The starting design is a nanobody of 122 residues, set against holo-ACP synthase from an unclassified Spiroplasma. Residues are numbered sequentially along each chain, not by an antibody scheme. All structures and binding effects here are computed predictions, not measurements.

Target sequence: MNITNSKKMAVGVDIVENKRVKLRDRFIKRILSNNELNIFLMLLTKKRKIEFLAGRWACKEAIYKVVSKNFEFANIDIGYDENGTPIVQTKGLEAISVSISHEKKYTIAIAIL

Starting design: EVQLQASGGGFVQPGGSLRLSCAASGATNSDETFGWFRQAPGKEREFVSAIDSGDDEAHYYADSVKGRFTISRDNSKNTVYLQMNSLRAEDTATYYCAWARDYSSTNPILYWGQGTQVTVSS

In silico complex, binder last:
Amino acid sequence: MNITNSKKMAVGVDIVENKRVKLRDRFIKRILSNNELNIFLMLLTKKRKIEFLAGRWACKEAIYKVVSKNFEFANIDIGYDENGTPIVQTKGLEAISVSISHEKKYTIAIAIL
Amino acid sequence: EVQLQASGGGFVQPGGSLRLSCAASGATNSDETFGWFRQAPGKEREFVSAIDSGDDEAHYYADSVKGRFTISRDNSKNTVYLQMNSLRAEDTATYYCAWARDYSSTNPILYWGQGTQVTVSS
Repeated sequence: MNITNSKKMAVGVDIVENKRVKLRDRFIKRILSNNELNIFLMLLTKKRKIEFLAGRWACKEAIYKVVSKNFEFANIDIGYDENGTPIVQTKGLEAISVSISHEKKYTIAIAIL
Repeated sequence: EVQLQASGGGFVQPGGSLRLSCAASGATNSDETFGWFRQAPGKEREFVSAIDSGDDEAHYYADSVKGRFTISRDNSKNTVYLQMNSLRAEDTATYYCAWARDYSSTNPILYWGQGTQVTVSS
């Protein structure tokens, strides 16, 4: 890695236990953007719904740690590029890099700005 | 790339029926979900129905259409269908087919087809 500027980057990380994820409408709508809700509704199994919601929850918690301002999680829109890499599509936050990883019981996300 | 072509919209009287089709072209596989959404003028797009590409073809319906609409697919034609019966004025909307590739929750990518207009007029 060639680093020509030593300025510190803001980093946030969050971990979510999958069993804490509740598939209740009010909780889902607090976490998911409209675009993300459309994806969520296409997921036909409880396991896939929980994993998706856990990923978005963890990711938005991680983003919160790097931006230092209040926002509604439902207003953050996380999509994918052509390679399936998650990207922040929310206007004004596109510079944040994110990654999400799943295990059987836990979901972790990182945000870097 | 998967490309989606929706068709079968039209004008129909309340109580009537229409059948929508959405043909997919490009590479598809057994872990994909196809679905229908609709959007009336001035309203947000809403989920209608989805069907798994697996052998059991699991289905899901929005409460507003249960018992009236039936989703199905023909794997030999890479085509998903929406049979709409007992149509009501509130079913008037542009109907969109959607495809979600869902190998894990970290990679669900949603693609949209072109819309087809359904108008239920008194």

The binder's framework residues Phe37, Phe47 and Trp112 lie against a target helix bearing Asn38, Leu41 and Met42, while CDR1 and CDR2 meet Leu44 in the following loop. CDR3 spreads from target Ile39 and Met42 across Phe52 and Tyr80 to His102, and its Asp102 forms a salt bridge with target Arg48. This design is the first baseline.

The first variant, T106S, changes a CDR3 threonine that touches target Ile100 and His102 and hydrogen-bonds through its backbone to Tyr80. The change is predicted to be harmless, and the baseline stands. Serine keeps only the His102 contact, so the threonine methyl seems dispensable.

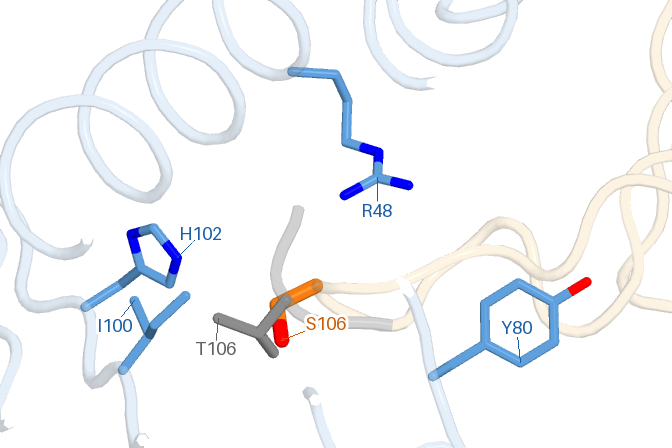
T106S near target Arg48, Tyr80, Ile100 and His102, with the old side chain gray, the new one orange and target residues blue. In every panel, a dashed line is a polar contact in that particular model; the discussion ignores those that don't recur across predictions.

In CDR2, A58L replaces an alanine that only grazes target Leu44. Computed binding goes up, and this variant becomes the baseline. Leucine rests against Leu44, probably burying hydrophobic surface that alanine is too short to cover.

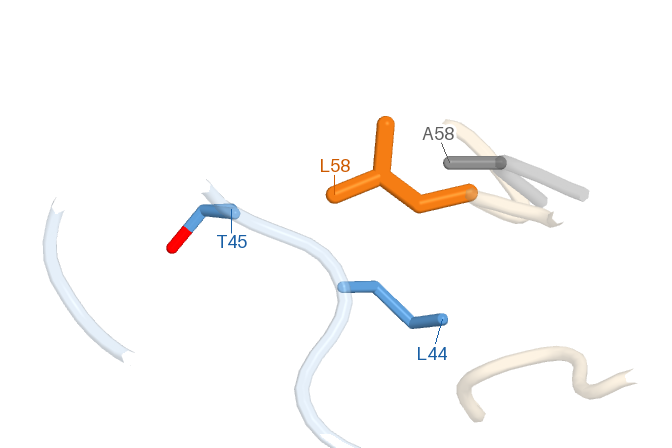
A58L beside target Leu44 and Thr45.

A100L and T106S come together in CDR3, where Ala100 brushes target Met42 and Thr106 contacts Tyr80 and His102. The pair is expected to help, and both are carried forward. Leu100 reaches Met42 and Leu43, while Ser106 keeps the backbone bond to Tyr80 but leaves His102. Since T106S alone made little difference earlier, the added hydrophobic contact is the likelier cause.

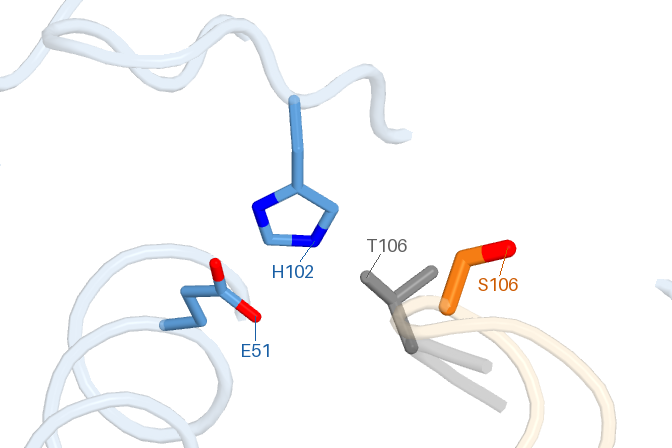
T106S with target Glu51 and His102.

A98F, at the base of CDR3, alters another alanine in faint contact with target Met42. This variant is far less likely to bind, by the model, and is dropped. The ring meets Met42 and some contacts appear elsewhere, but binder Thr33 loses Met42, Leu100 loses Leu43, and the Arg48 salt bridge breaks. The space may be too tight for a ring.

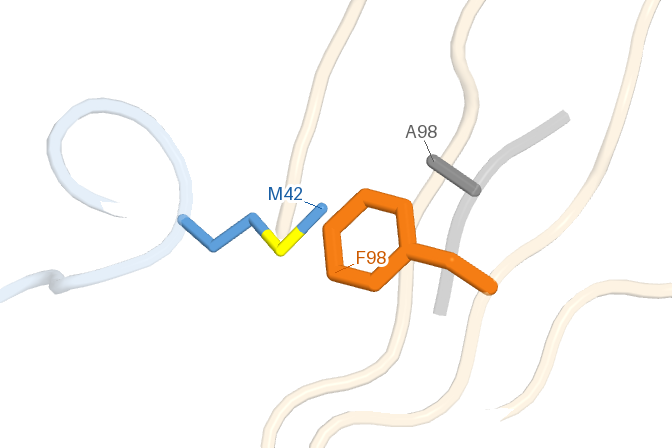
A98F beside target Met42.

T33I in CDR1 is paired with A50V in CDR2. Thr33 lies against target Met42 and Leu44, both of which Ala50 skims. Computed binding holds about level, so neither change is kept. Val50 contacts both residues and binder Tyr60 gains hydrogen bonds, but Ile33 retains only Leu44 and binder Leu58 loses it. Gains and losses may cancel.

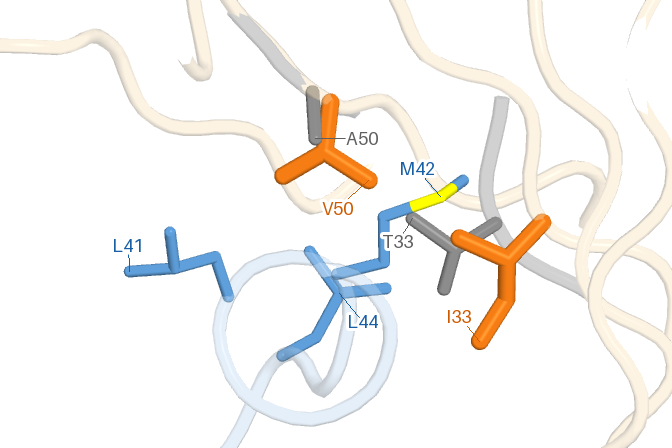
T33I and A50V near target Leu41, Met42 and Leu44.

T33V alone changes the same threonine over target Met42 and Leu44. It is superior by the score and joins the baseline. Valine touches only Leu44, while binder Leu100 gains Ile39 and Asn107 bonds to the backbone of Gly79. Trading a hydroxyl for a methyl without adding bulk plausibly suits this nonpolar patch.

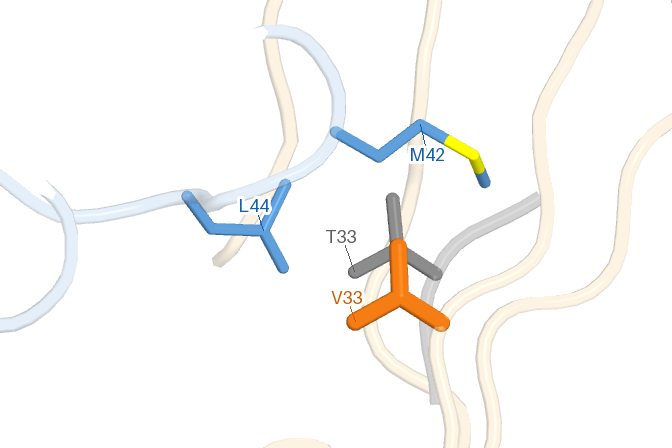
T33V beside target Met42 and Leu44.

S104E puts an acid in place of a CDR3 serine at the fringe of target Arg48. The change is predicted to be neutral and is left out. Glutamate stays just as peripheral, forming no salt bridge despite the opposite charge nearby.

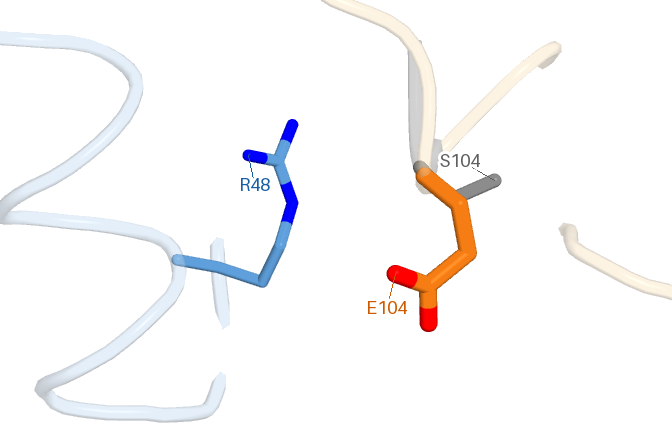
S104E near target Arg48.

L58Y and S104N replace the leucine lying on target Leu44 and Thr45 and the serine near Arg48. The variant is about equal by the score, and the baseline remains. Tyr58 only skims Leu44, and Asn104 hardly reaches Arg48. Why the weaker contact at 58 costs so little is unclear.

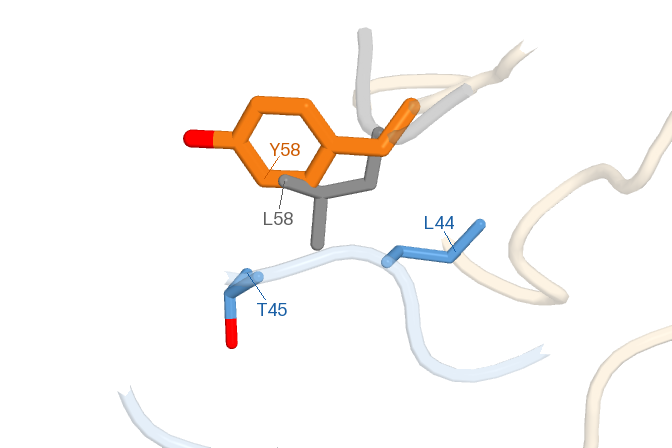
L58Y with target Leu44 and Thr45.

L110R changes a CDR3 leucine that covers target Asn38, Ile39 and Met42 and bonds through its backbone to Tyr80. Computed binding goes down sharply, and leucine stays. Arginine keeps Ile39 and bonds to the backbone of Asn35, but gives up the other contacts. A charged side chain is probably poor cover for this largely hydrophobic helix face.

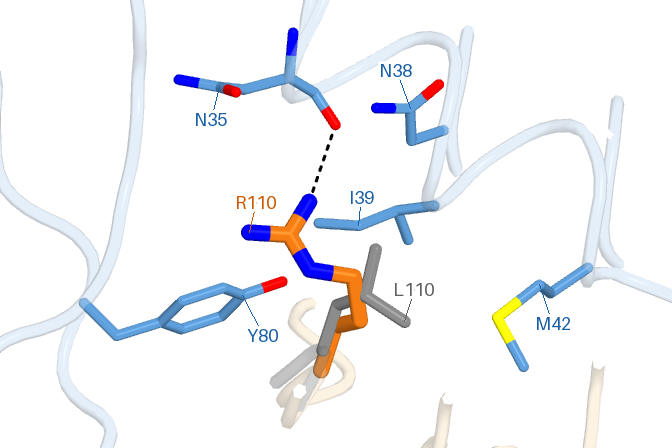
L110R among target Asn35, Asn38, Ile39, Met42 and Tyr80.

The next variant combines D52L, S105A and N107S. Binder Asp52 touches target Leu44, the Ser105 backbone bonds to Arg48, and Asn107 bonds to Arg56 and the backbones of Gly79 and Gly84. The set is expected to hurt and is discarded. Leu52 makes scant contact, Ala105 preserves its bond, and Ser107 meets Tyr80 and Gly84 but loses Arg56 and Gly79. The cost cannot be assigned to any one change.

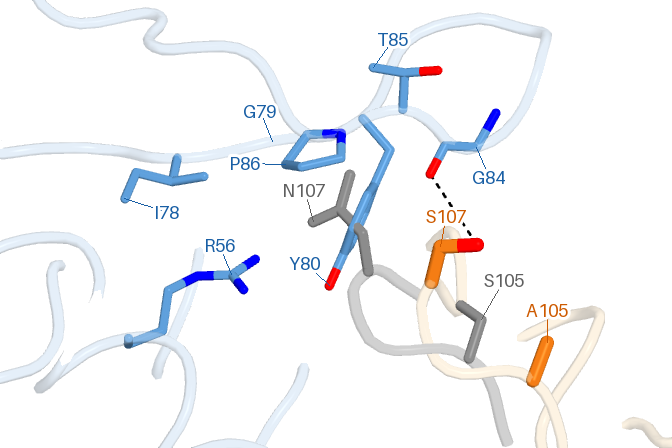
N107S and S105A, with target residues including Arg56, Gly79, Tyr80 and Gly84.

Y103L and N107A remove that same hydrogen-bonding asparagine and a CDR3 tyrosine that contacts target Leu43, Arg48 and the Leu44 backbone. They are predicted to be harmless, but are not adopted. Leu103 shifts to Gly84, and Ala107 sits against Tyr80 and Gly84. The lost hydrogen bonds are apparently not essential.

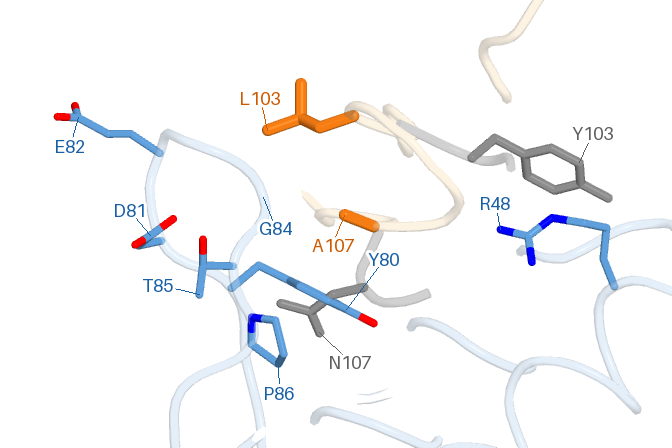
N107A and Y103L, with target residues including Arg48, Tyr80 and Gly84.

N107P, P108I and I109S rewrite a stretch of CDR3 in which Asn107 bonds around target Arg56, Pro108 touches Ile39 and Phe52, and Ile109 touches Tyr80. The result is inferior by the score and is set aside. Pro107 meets Tyr80 and Gly84 and Ile108 adds Tyr80, but Ser109 makes no lasting contact. Losing the isoleucine or moving the rigid proline could be responsible.

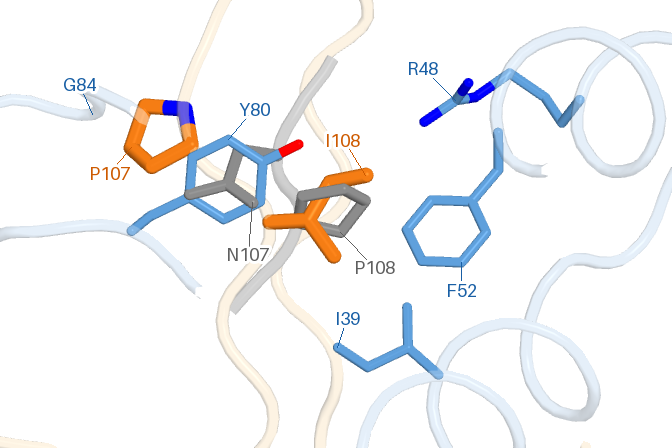
N107P and P108I near target Ile39, Phe52 and Tyr80, with the old binder overlaid on the new pose.

Y103L returns with S104K, changing the tyrosine by target Leu43, Leu44 and Arg48 and the serine at the edge of Arg48. Computed binding scarcely moves, and the baseline is retained. Neither new residue holds a steady contact, which suggests that these positions contribute little in this pose.

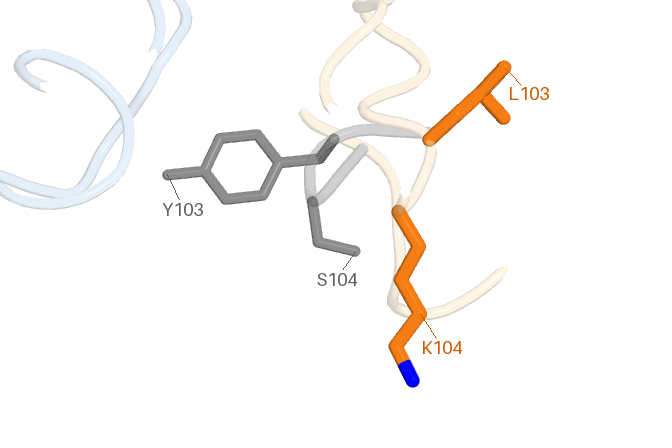
Y103L and S104K, with the old binder overlaid on the new pose and no target residue close enough to draw.

D102R, N107A and P108Y are made together. Asp102 by now has no stable partner, Asn107 bonds to target Arg56, Gly79 and Gly84, and Pro108 touches Ile39 and Phe52. This variant is far more likely to bind, by the model, and becomes the baseline.

Tyr108 spans Ile39, Leu43 and Phe52, Ala107 rests on Tyr80, and Arg102 lies against Arg48 despite their like charges. Elsewhere, binder Asp31 forms a salt bridge with Arg48, Arg101 forms one with target Glu82, and Tyr103 bonds to the Glu82 backbone. Fuller hydrophobic cover and new charge pairs may both contribute, but no single change can be credited.

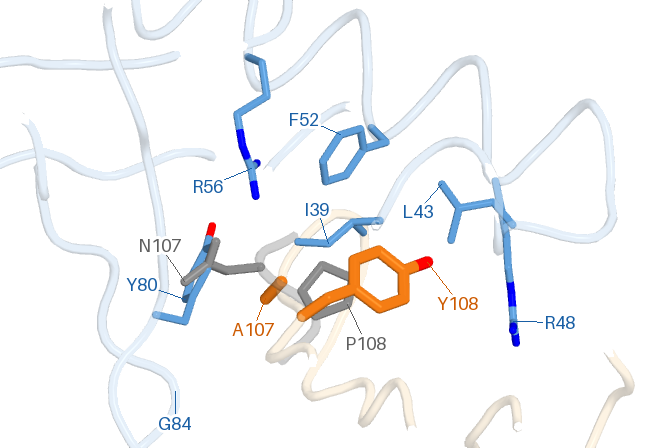
P108Y and N107A, with target residues including Ile39, Leu43, Phe52 and Tyr80.

A98H and R102Y replace the alanine against target Met42 and the arginine beside Arg48. They are predicted to be very harmful and are rejected. His98 touches Met42 and Tyr102 touches Leu43 and Arg48, but both salt bridges vanish and binder Phe47 loses Met42. Crowding at 98 would echo A98F, though the change at 102 may share the blame.

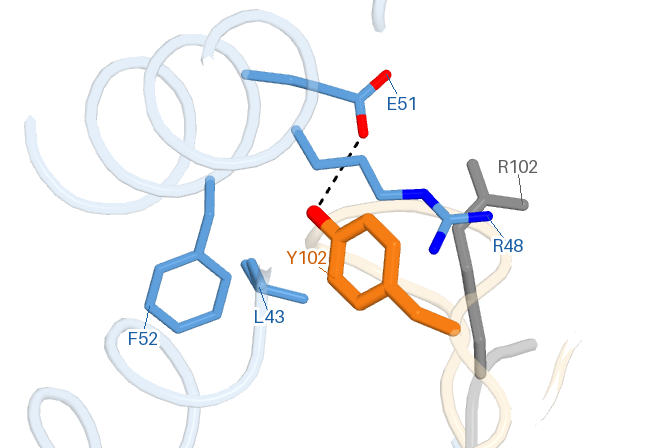
R102Y near target Leu43, Arg48, Glu51 and Phe52.

S106R lengthens a serine that now touches target Phe52, hydrogen-bonds to His102 and bonds through its backbone to Arg56. Computed binding goes down, so serine stays. Arginine gains a salt bridge with Glu51, but the bridges to Arg48 and Glu82 are lost. The long side chain probably shifts the loop at a net cost.

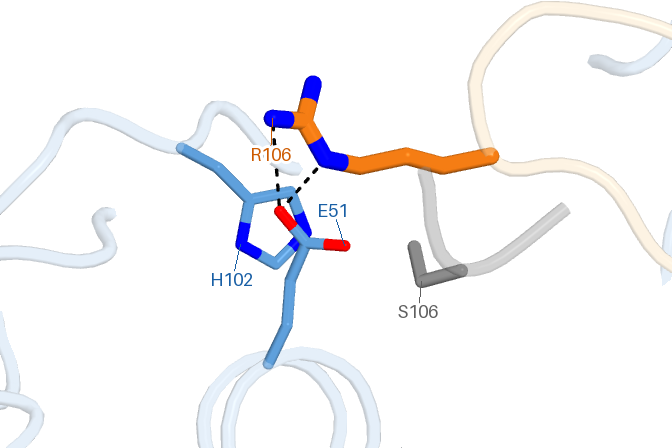
S106R near target Glu51 and His102, with the old binder overlaid on the new pose.

The best design overall carries T33V, A58L, A100L, D102R, T106S, N107A and P108Y. It is far superior to the start by the score, and its interface is modelled with confidence.

Final design: EVQLQASGGGFVQPGGSLRLSCAASGATNSDEVFGWFRQAPGKEREFVSAIDSGDDELHYYADSVKGRFTISRDNSKNTVYLQMNSLRAEDTATYYCAWLRRYSSSAYILYWGQGTQVTVSS

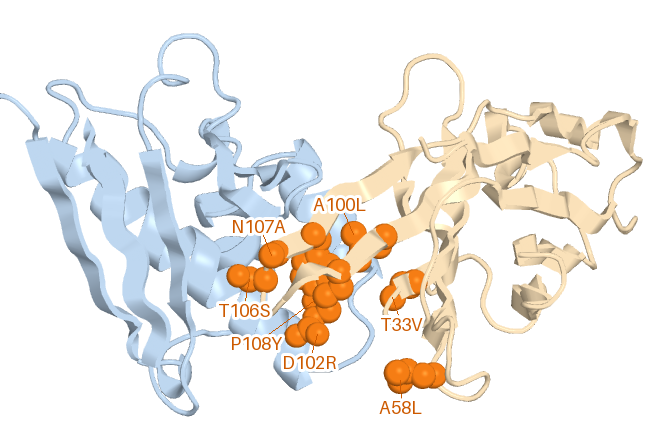
The final complex, with the target pale blue, the binder pale orange and side chains that differ from the start as orange spheres.

For this target, the predictions favor well-fitted hydrophobic cover over Ile39, Met42, Leu43, Leu44 and Phe52. The binder supplies it with valine at 33, leucines at 58, 100 and 110, and tyrosine at 108, backed by framework Phe37 and Phe47. Ala107 and Ile109 cover target Tyr80. Around this core, the favored design pairs binder Asp31 with target Arg48 and binder Arg101 with target Glu82, although neither pairing is tested alone and Arg102 is supported only as part of a combination.

The predictions also favor small residues at 98 and 106, while the substitutions tried at 104 offer no evident gain. They argue against a ring at 98, arginine at 110 or 106, and any new contact that comes at the expense of the surrounding interface.